# Mutating a nanobody against an FMN reductase-like protein

The target is an NADPH-dependent FMN reductase-like domain-containing protein from Alphaproteobacteria.

Target sequence: MTKIAVIVGSTREGSYNQALARLAAARLEAHGARVTALDLAALDLPIYSEALEKEAFPPGALALKQHLLEQDGVLFVSPEYNGSVPALLKNAIDWASRPTGDESLVALTAFRGKAAAIMSASVSPFGGLRGLAHLRQILNTIQMVVIPEQVLVPLAHTGFDDEGELKEPLPASLVDMTAARLVRVAAALAA

Starting nanobody, numbered sequentially along the chain: QVQLQESGGGLVQAGGSLRLSCTTSGFTYLFGYTSWFRQAPGEEREFVGAIGVDGSKPDYADSVEGRFTISRDNAKNTFYLQMNSLKTEDTAVYYCARTDRVTPKRGYSESDLVWGQGTQVTVSS

Here is the predicted structure of the unmutated complex.
């Protein structure tokens, strides 16, 4: 069974990106994936520093990395802050990319060679387009295989119904298509 | 590596109330369900109710609906089972369980659940 982690770049309960992540996670399960959606706020990650890494690798950072090591792929669902990725998400990536134990610096074991997909919801008409462009480049740098499918939900404050589903058929279809492709690519790369 | 601990069990007279707590520790997930089950002596373990880890969509077995309520604390990984109008038939060991599956399903297999140790509830007449 293909294992997919979902990482949400916002800590606000009830956020549009959390709603999008829930919907996408349900589609991943429907396509046969074992899905876990990480609560980054509960990890209590300090801001990355080389000094802290040397002195005492934070338990939350180690837990995040160990969880990602077990995954075949990752779905990132992120708001756009200041035209870019949220600090919370970038910090989590920074910690999880660090070597642990006897790993080399370039091993990138939490990320290298694993499939990734990216999605964003925003109240703005840009839908998170700029943030996803930055995120795609970050994920490429840490050697993930980012699929070309992505989802943008602009004007997110009007985009979801009372049950948390997307009102418009096209964005809903794109979530389903992206989820199906992520599961397929993740499975192919794990084989 | 989620760990679950129940508390709040005890002896209560029929018609009374108890509140059970389920505290989670370790790595937590945004989605999934916390469930309550119970097992009376000589009986199979039975579903009591569930709630999404985000506090959404509580679901109850027919035998307890209207009498039991599941809730979540705001800032903590603690879930509660408020049991009102208790009957002698409610006597059992109560277990909390957790799954990270997003799609709700009452009949989760035991392999999909992480179980607490259980707490005894005894309802006397």

All structures and binding outcomes here are computed predictions, not measurements.

1. Binder V102, in CDR3, rests against target A25, A26 and E29 and makes a backbone hydrogen bond to E29, while binder T34 has no consistent target contact. What do T34N and V102P do together?

Result: The variant is a poorer predicted binder, and the starting design stays. No reliable binding geometry emerges. Proline restricts the backbone and cannot donate a hydrogen bond, which may disturb the link to E29, although T34N could also contribute.

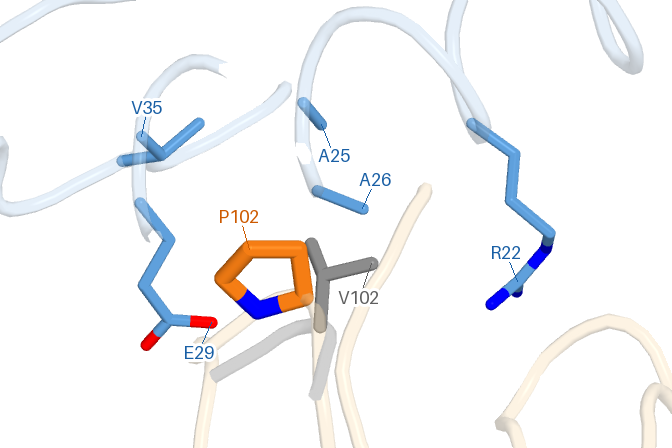
V102P beside target A25, A26 and E29, with the old side chain gray, the new one orange and target residues blue. In every panel, a dashed line is a polar contact in that particular model; the discussion ignores those that don't recur across predictions.

2. Binder T28, in CDR1, only grazes target D39 and A42. How does T28R fare?

Result: Predicted binding is essentially unchanged, so the mutation is not kept. R28 lies against D39 and A42 and forms a backbone-to-backbone hydrogen bond with D39, but binder L30 loses its packing against target A37. The gain and loss may cancel.

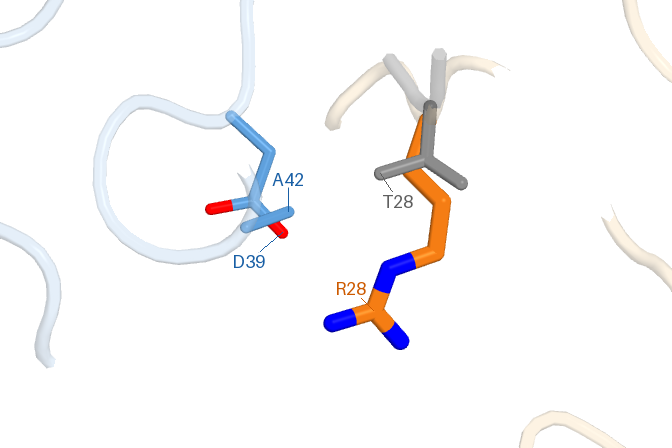
T28R beside target D39 and A42.

3. Binder F31 nestles among target Q18, A21, R22, A25 and A37, and binder V102 meets A25, A26 and E29. What follows from F31V with V102I?

Result: The pair is predicted to weaken binding greatly and is dropped. The nanobody cannot be placed with confidence. Valine is probably too small to fill the space of the phenylalanine ring, though the added bulk at 102 may matter too.

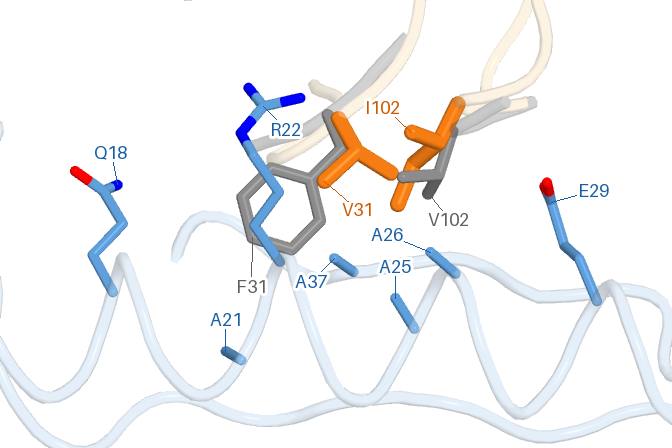
F31V and V102I, overlaid on the earlier pose, near target A21, R22, A25 and E29.

4. Binder R101 sits near another positive residue, target R34, and binder T28 brushes D39 and A42. What is the effect of T28I with R101S?

Result: This variant is a better predicted binder and becomes the best design so far. I28 still makes only light contact, while S101 hydrogen-bonds to target E29. Binder D100 gains contact with target T36, although binder V102 loses its packing and T103 its hydrogen bonds with E29. Relief of charge repulsion is a plausible reason, but neither mutation is tested alone.

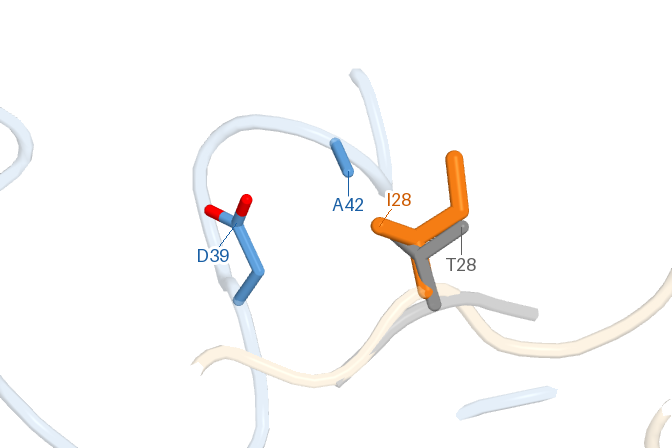
T28I beside target D39 and A42.

5. Binder D54 forms a salt bridge with target R22, and binder D100 forms one with target R34 while touching T36. What happens with D54Q and D100W?

Result: These mutations are predicted to destabilize the complex and are not kept. Q54 only skims target E13 and R22, and W100 retains the T36 contact. Both salt bridges vanish, as does one between binder K76 and target E13. The lost charge pairing probably outweighs a new backbone hydrogen bond between binder I28 and target D39.

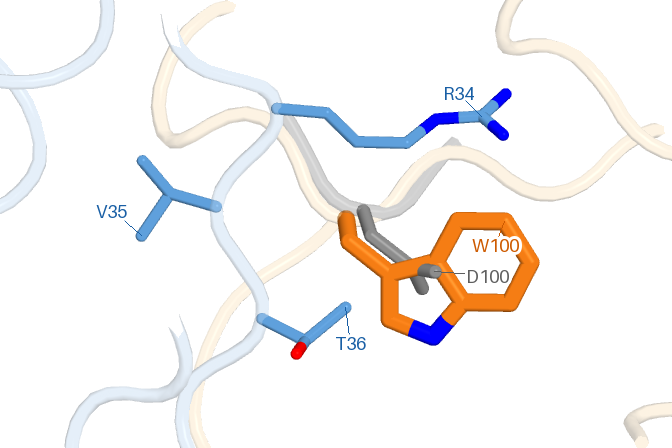
D100W beside target R34, V35 and T36.

6. Binder S101 hydrogen-bonds to target E29. How does S101H compare?

Result: Histidine is predicted to diminish binding, so serine stays. H101 hardly reaches E29, and binder D100 loses contact with target T36. Binder V102 and T103 recover contacts with E29, and I28 gains a backbone bond to target D39, apparently without compensating. This suggests that a small hydrogen-bonding side chain suits position 101.

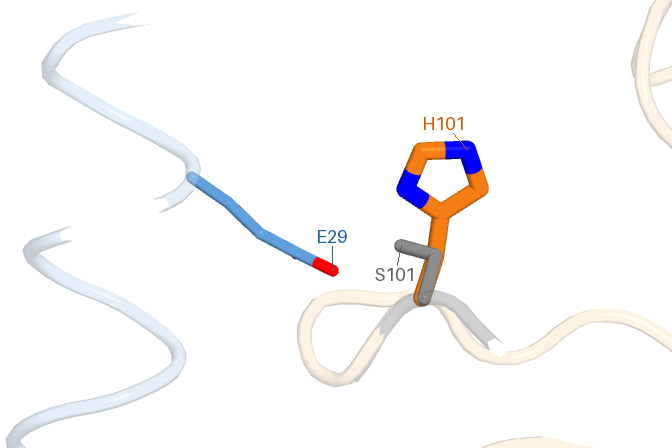
S101H beside target E29.

7. Binder Y29 lies against target T36, A37, L38 and H67. Binder L30 contacts V8, A37, L38 and D39, pairing its backbone with A37, while binder S101 bonds to target E29 and T103 grazes it. What do Y29M, L30K, S101R and T103H do?

Result: The variant is a far poorer predicted binder, with no dependable pose, and is discarded. Placing a charged lysine in leucine's largely nonpolar site may be costly, but the four effects cannot be separated.

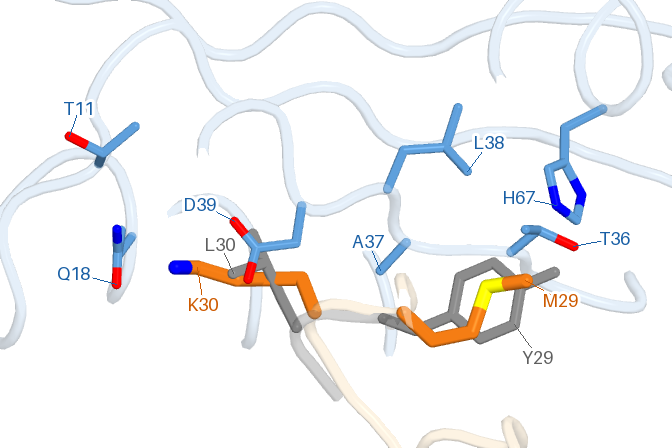
L30K and Y29M near target T36, A37, L38, D39 and H67.

8. Binder S101 and the backbone of V102 both hydrogen-bond to target E29, and V102 also touches A25 and A26. What comes of S101R with V102P?

Result: Binding is predicted to weaken, and neither mutation is kept. R101 forms a salt bridge with E29 but also approaches the positive target R34. P102 touches A25 and E29 without the backbone bond. Binder T103 gains a hydrogen bond to E29, while binder L30 loses contact with target L38. Repulsion and the missing backbone bond may both contribute.

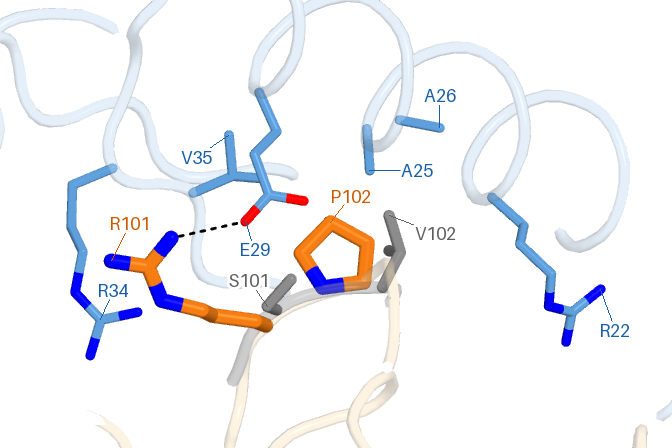
V102P and S101R near target A25, A26, E29 and R34.

9. Binder I28 lightly touches target D39 and A42, and binder S101 holds its hydrogen bond to E29. How does I28K with S101R fare?

Result: The combination is predicted to destabilize the complex and is set aside. K28 contacts A42 and bonds to the backbone of D39, while R101 merely rests against E29. Binder V102 and T103 regain contacts with E29, but binder Y29 loses target A37 and H67, and binder K76 loses its salt bridge with target E13. The longer side chains may shift the loops unfavorably.

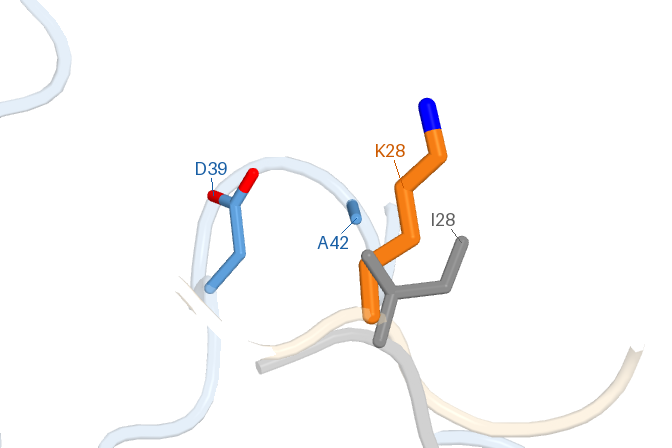
I28K beside target D39 and A42.

10. Binder D100 pairs with target R34 through a salt bridge and touches T36. What does D100P do?

Result: Proline is predicted to strengthen binding and joins T28I and R101S in the best design so far. P100 keeps the T36 contact and gives up the salt bridge. Binder L30 gains target Q18 but loses L38, and binder Y29 loses A37. These contacts do not explain the improvement; proline may stiffen CDR3 in a suitable shape.

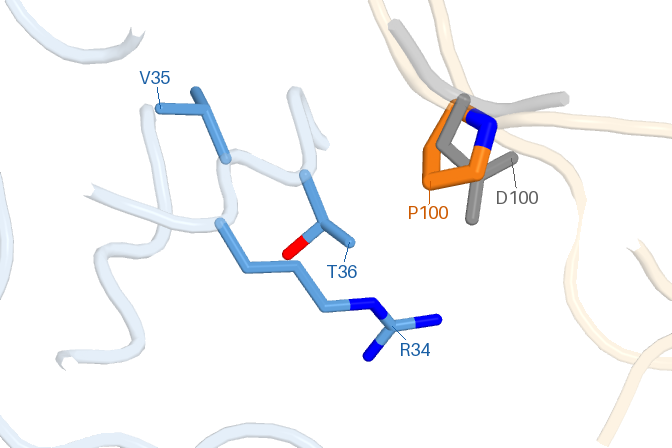
D100P beside target R34, V35 and T36.

11. Binder F27 fits against target L38, L43, A63 and H67, and binder F31 against A21, R22, A25 and A37. What is the effect of F27G with F31Q?

Result: Predicted binding diminishes sharply, and the variant is dropped. No trustworthy arrangement of the complex is found. Glycine has no side chain and glutamine is polar, so the pair probably removes much of the hydrophobic packing of CDR1.

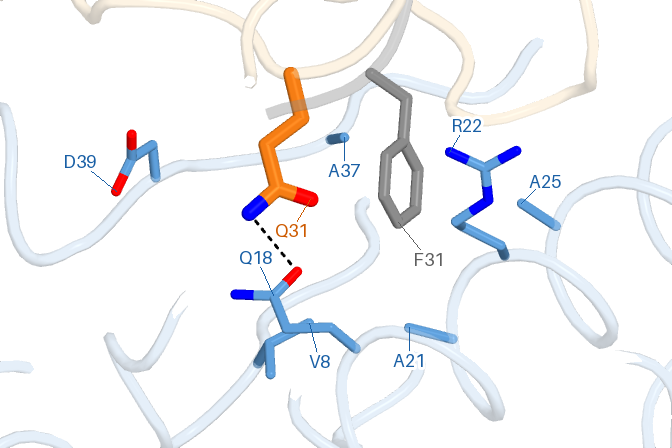
F31Q near target Q18, A21, R22, A25 and A37.

12. Target R22 forms a salt bridge with binder D54 and, along with A21, A25 and A37, contacts binder F31. What happens with F31M and D54L?

Result: A much poorer predicted binder emerges, with an uncertain pose, and it is not kept. Flexible methionine may be a weak substitute for a flat ring, and leucine cannot pair with arginine's charge. Either change could dominate.

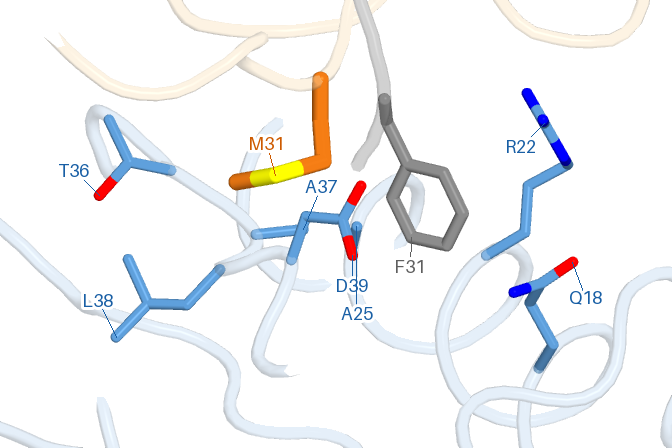
F31M, overlaid on the earlier pose, near target Q18, R22, A25 and A37.

13. Binder F27 and Y29 both touch target L38 and H67, with F27 also reaching L43 and A63, and Y29 reaching T36. How does F27G with Y29M compare?

Result: The mutations are predicted to destabilize the complex severely and are discarded. The nanobody has no convincing placement. The two rings probably cover this patch together, and glycine may also loosen the loop.

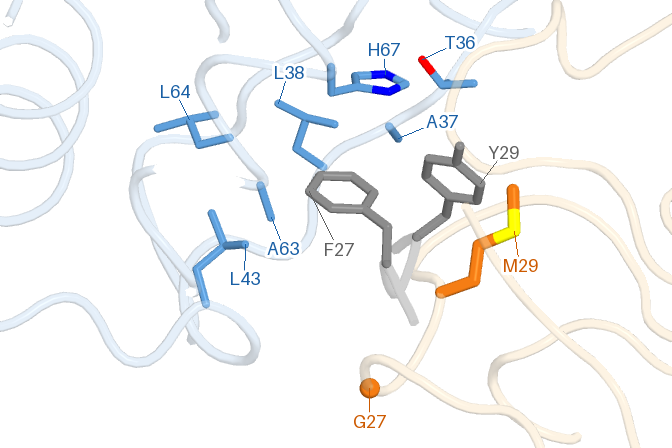
F27G and Y29M, overlaid on the earlier pose, near target T36, L38, L43, A63 and H67.

14. Binder Y29 contacts target T36, L38 and H67, and binder P100 also meets T36. What do Y29T and P100I do?

Result: Together they are predicted to weaken binding, so tyrosine and proline remain. T29 only brushes target T36, A37 and D39, while I100 keeps the T36 contact and binder I28 gains a backbone bond to D39. The cause may be threonine's shorter reach, the loss of proline's rigidity, or both.

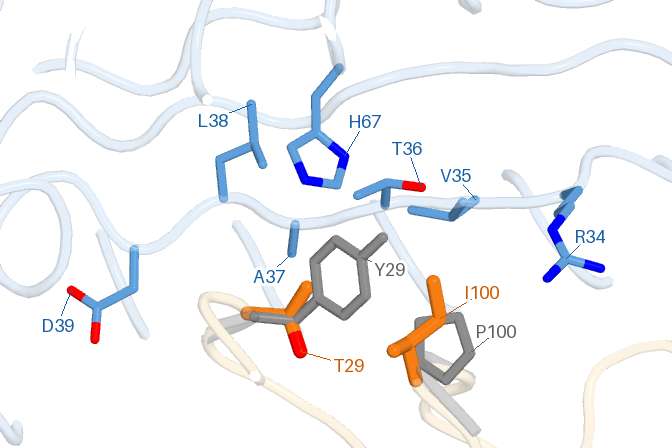
Y29T and P100I near target T36, A37, L38, D39 and H67.

15. Binder T34 in CDR1, G55 in CDR2, and G107 and L113 in CDR3 make no consistent contact with the target. What follows from T34D, G55R, G107D and L113Y?

Result: The set is predicted to boost binding, and all four enter the best design so far. Only R55 makes steady contact, lying against target R22 despite their like charges. Binder Y33 gains a hydrogen bond to R22, D54 adds packing against it, and T103 regains a backbone bond to target E29. Binder L30, F31 and K76 lose contacts with target Q18, A25 and E13, respectively. A closer fit around R22 may explain the gain, but no single mutation can be credited.

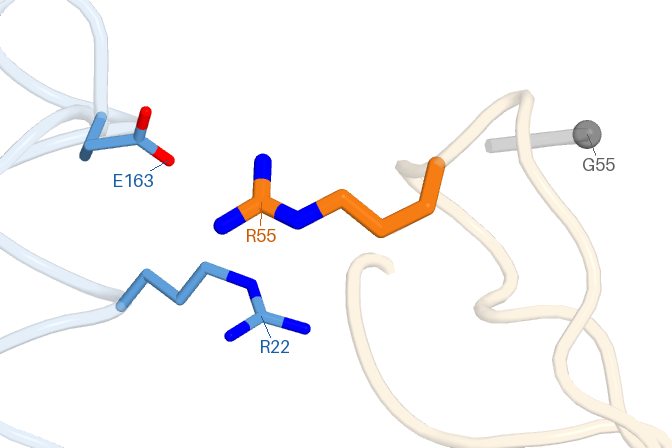
G55R near target R22 and E163, with the old binder overlaid on the new pose.

16. Binder Y33 hydrogen-bonds to target R22. What is the effect of Y33V?

Result: Valine makes the nanobody a poorer predicted binder, so tyrosine stays. V33 has no lasting target contact, probably because it is short and lacks a hydroxyl group to engage R22.

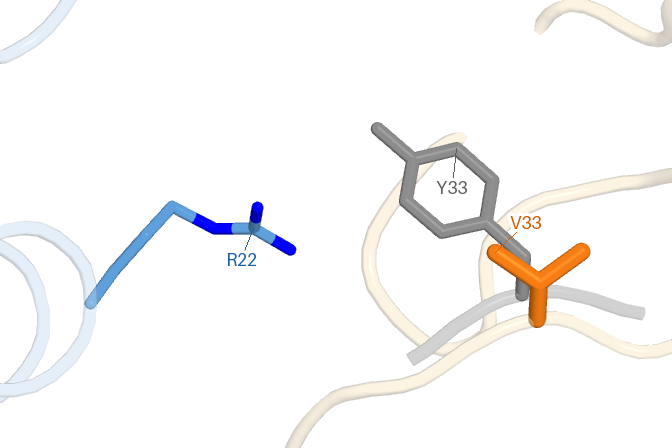
Y33V beside target R22.

The overall best is variant 15, a far better predicted binder than the starting design. It carries T28I, T34D, G55R, D100P, R101S, G107D and L113Y.

Final sequence: QVQLQESGGGLVQAGGSLRLSCTTSGFIYLFGYDSWFRQAPGEEREFVGAIGVDRSKPDYADSVEGRFTISRDNAKNTFYLQMNSLKTEDTAVYYCARTPSVTPKRDYSESDYVWGQGTQVTVSS

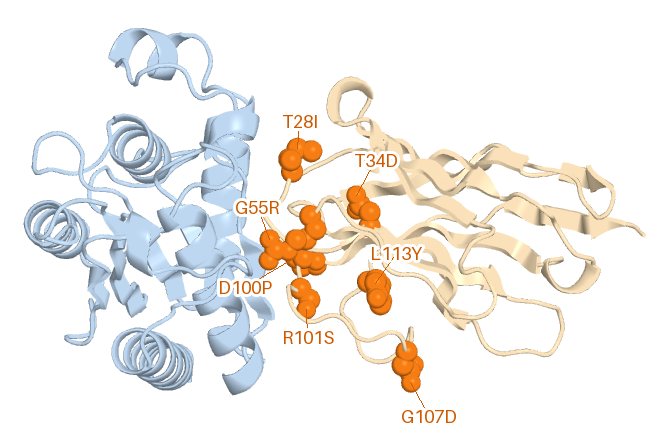
The final complex, with the target pale blue, the binder pale orange and side chains that differ from the start as orange spheres.

Against this target, the predictions favor large hydrophobic side chains in CDR1. Binder F27 covers target L38, L43, A63 and H67, Y29 meets T36 and L38, and F31 fits among Q18, A21, R22 and A37. Binder L30 reaches target V8, and the backbones of L30 and I28 pair with target A37 and D39.

Around this core, they favor polar partners for the target's charges: binder Y33 and D54 for R22, binder D112 for R34, and a small serine at 101, along with T103 and the V102 backbone, for E29. Proline is preferred to aspartate at binder position 100, even at the cost of a salt bridge.

The predictions argue against histidine at binder position 101 and valine at 33. On the less direct evidence of combined mutations, they also argue against removing the rings at 27, 29 and 31, placing a charge at 30, neutralizing D54, or using arginine at 101 or proline at 102.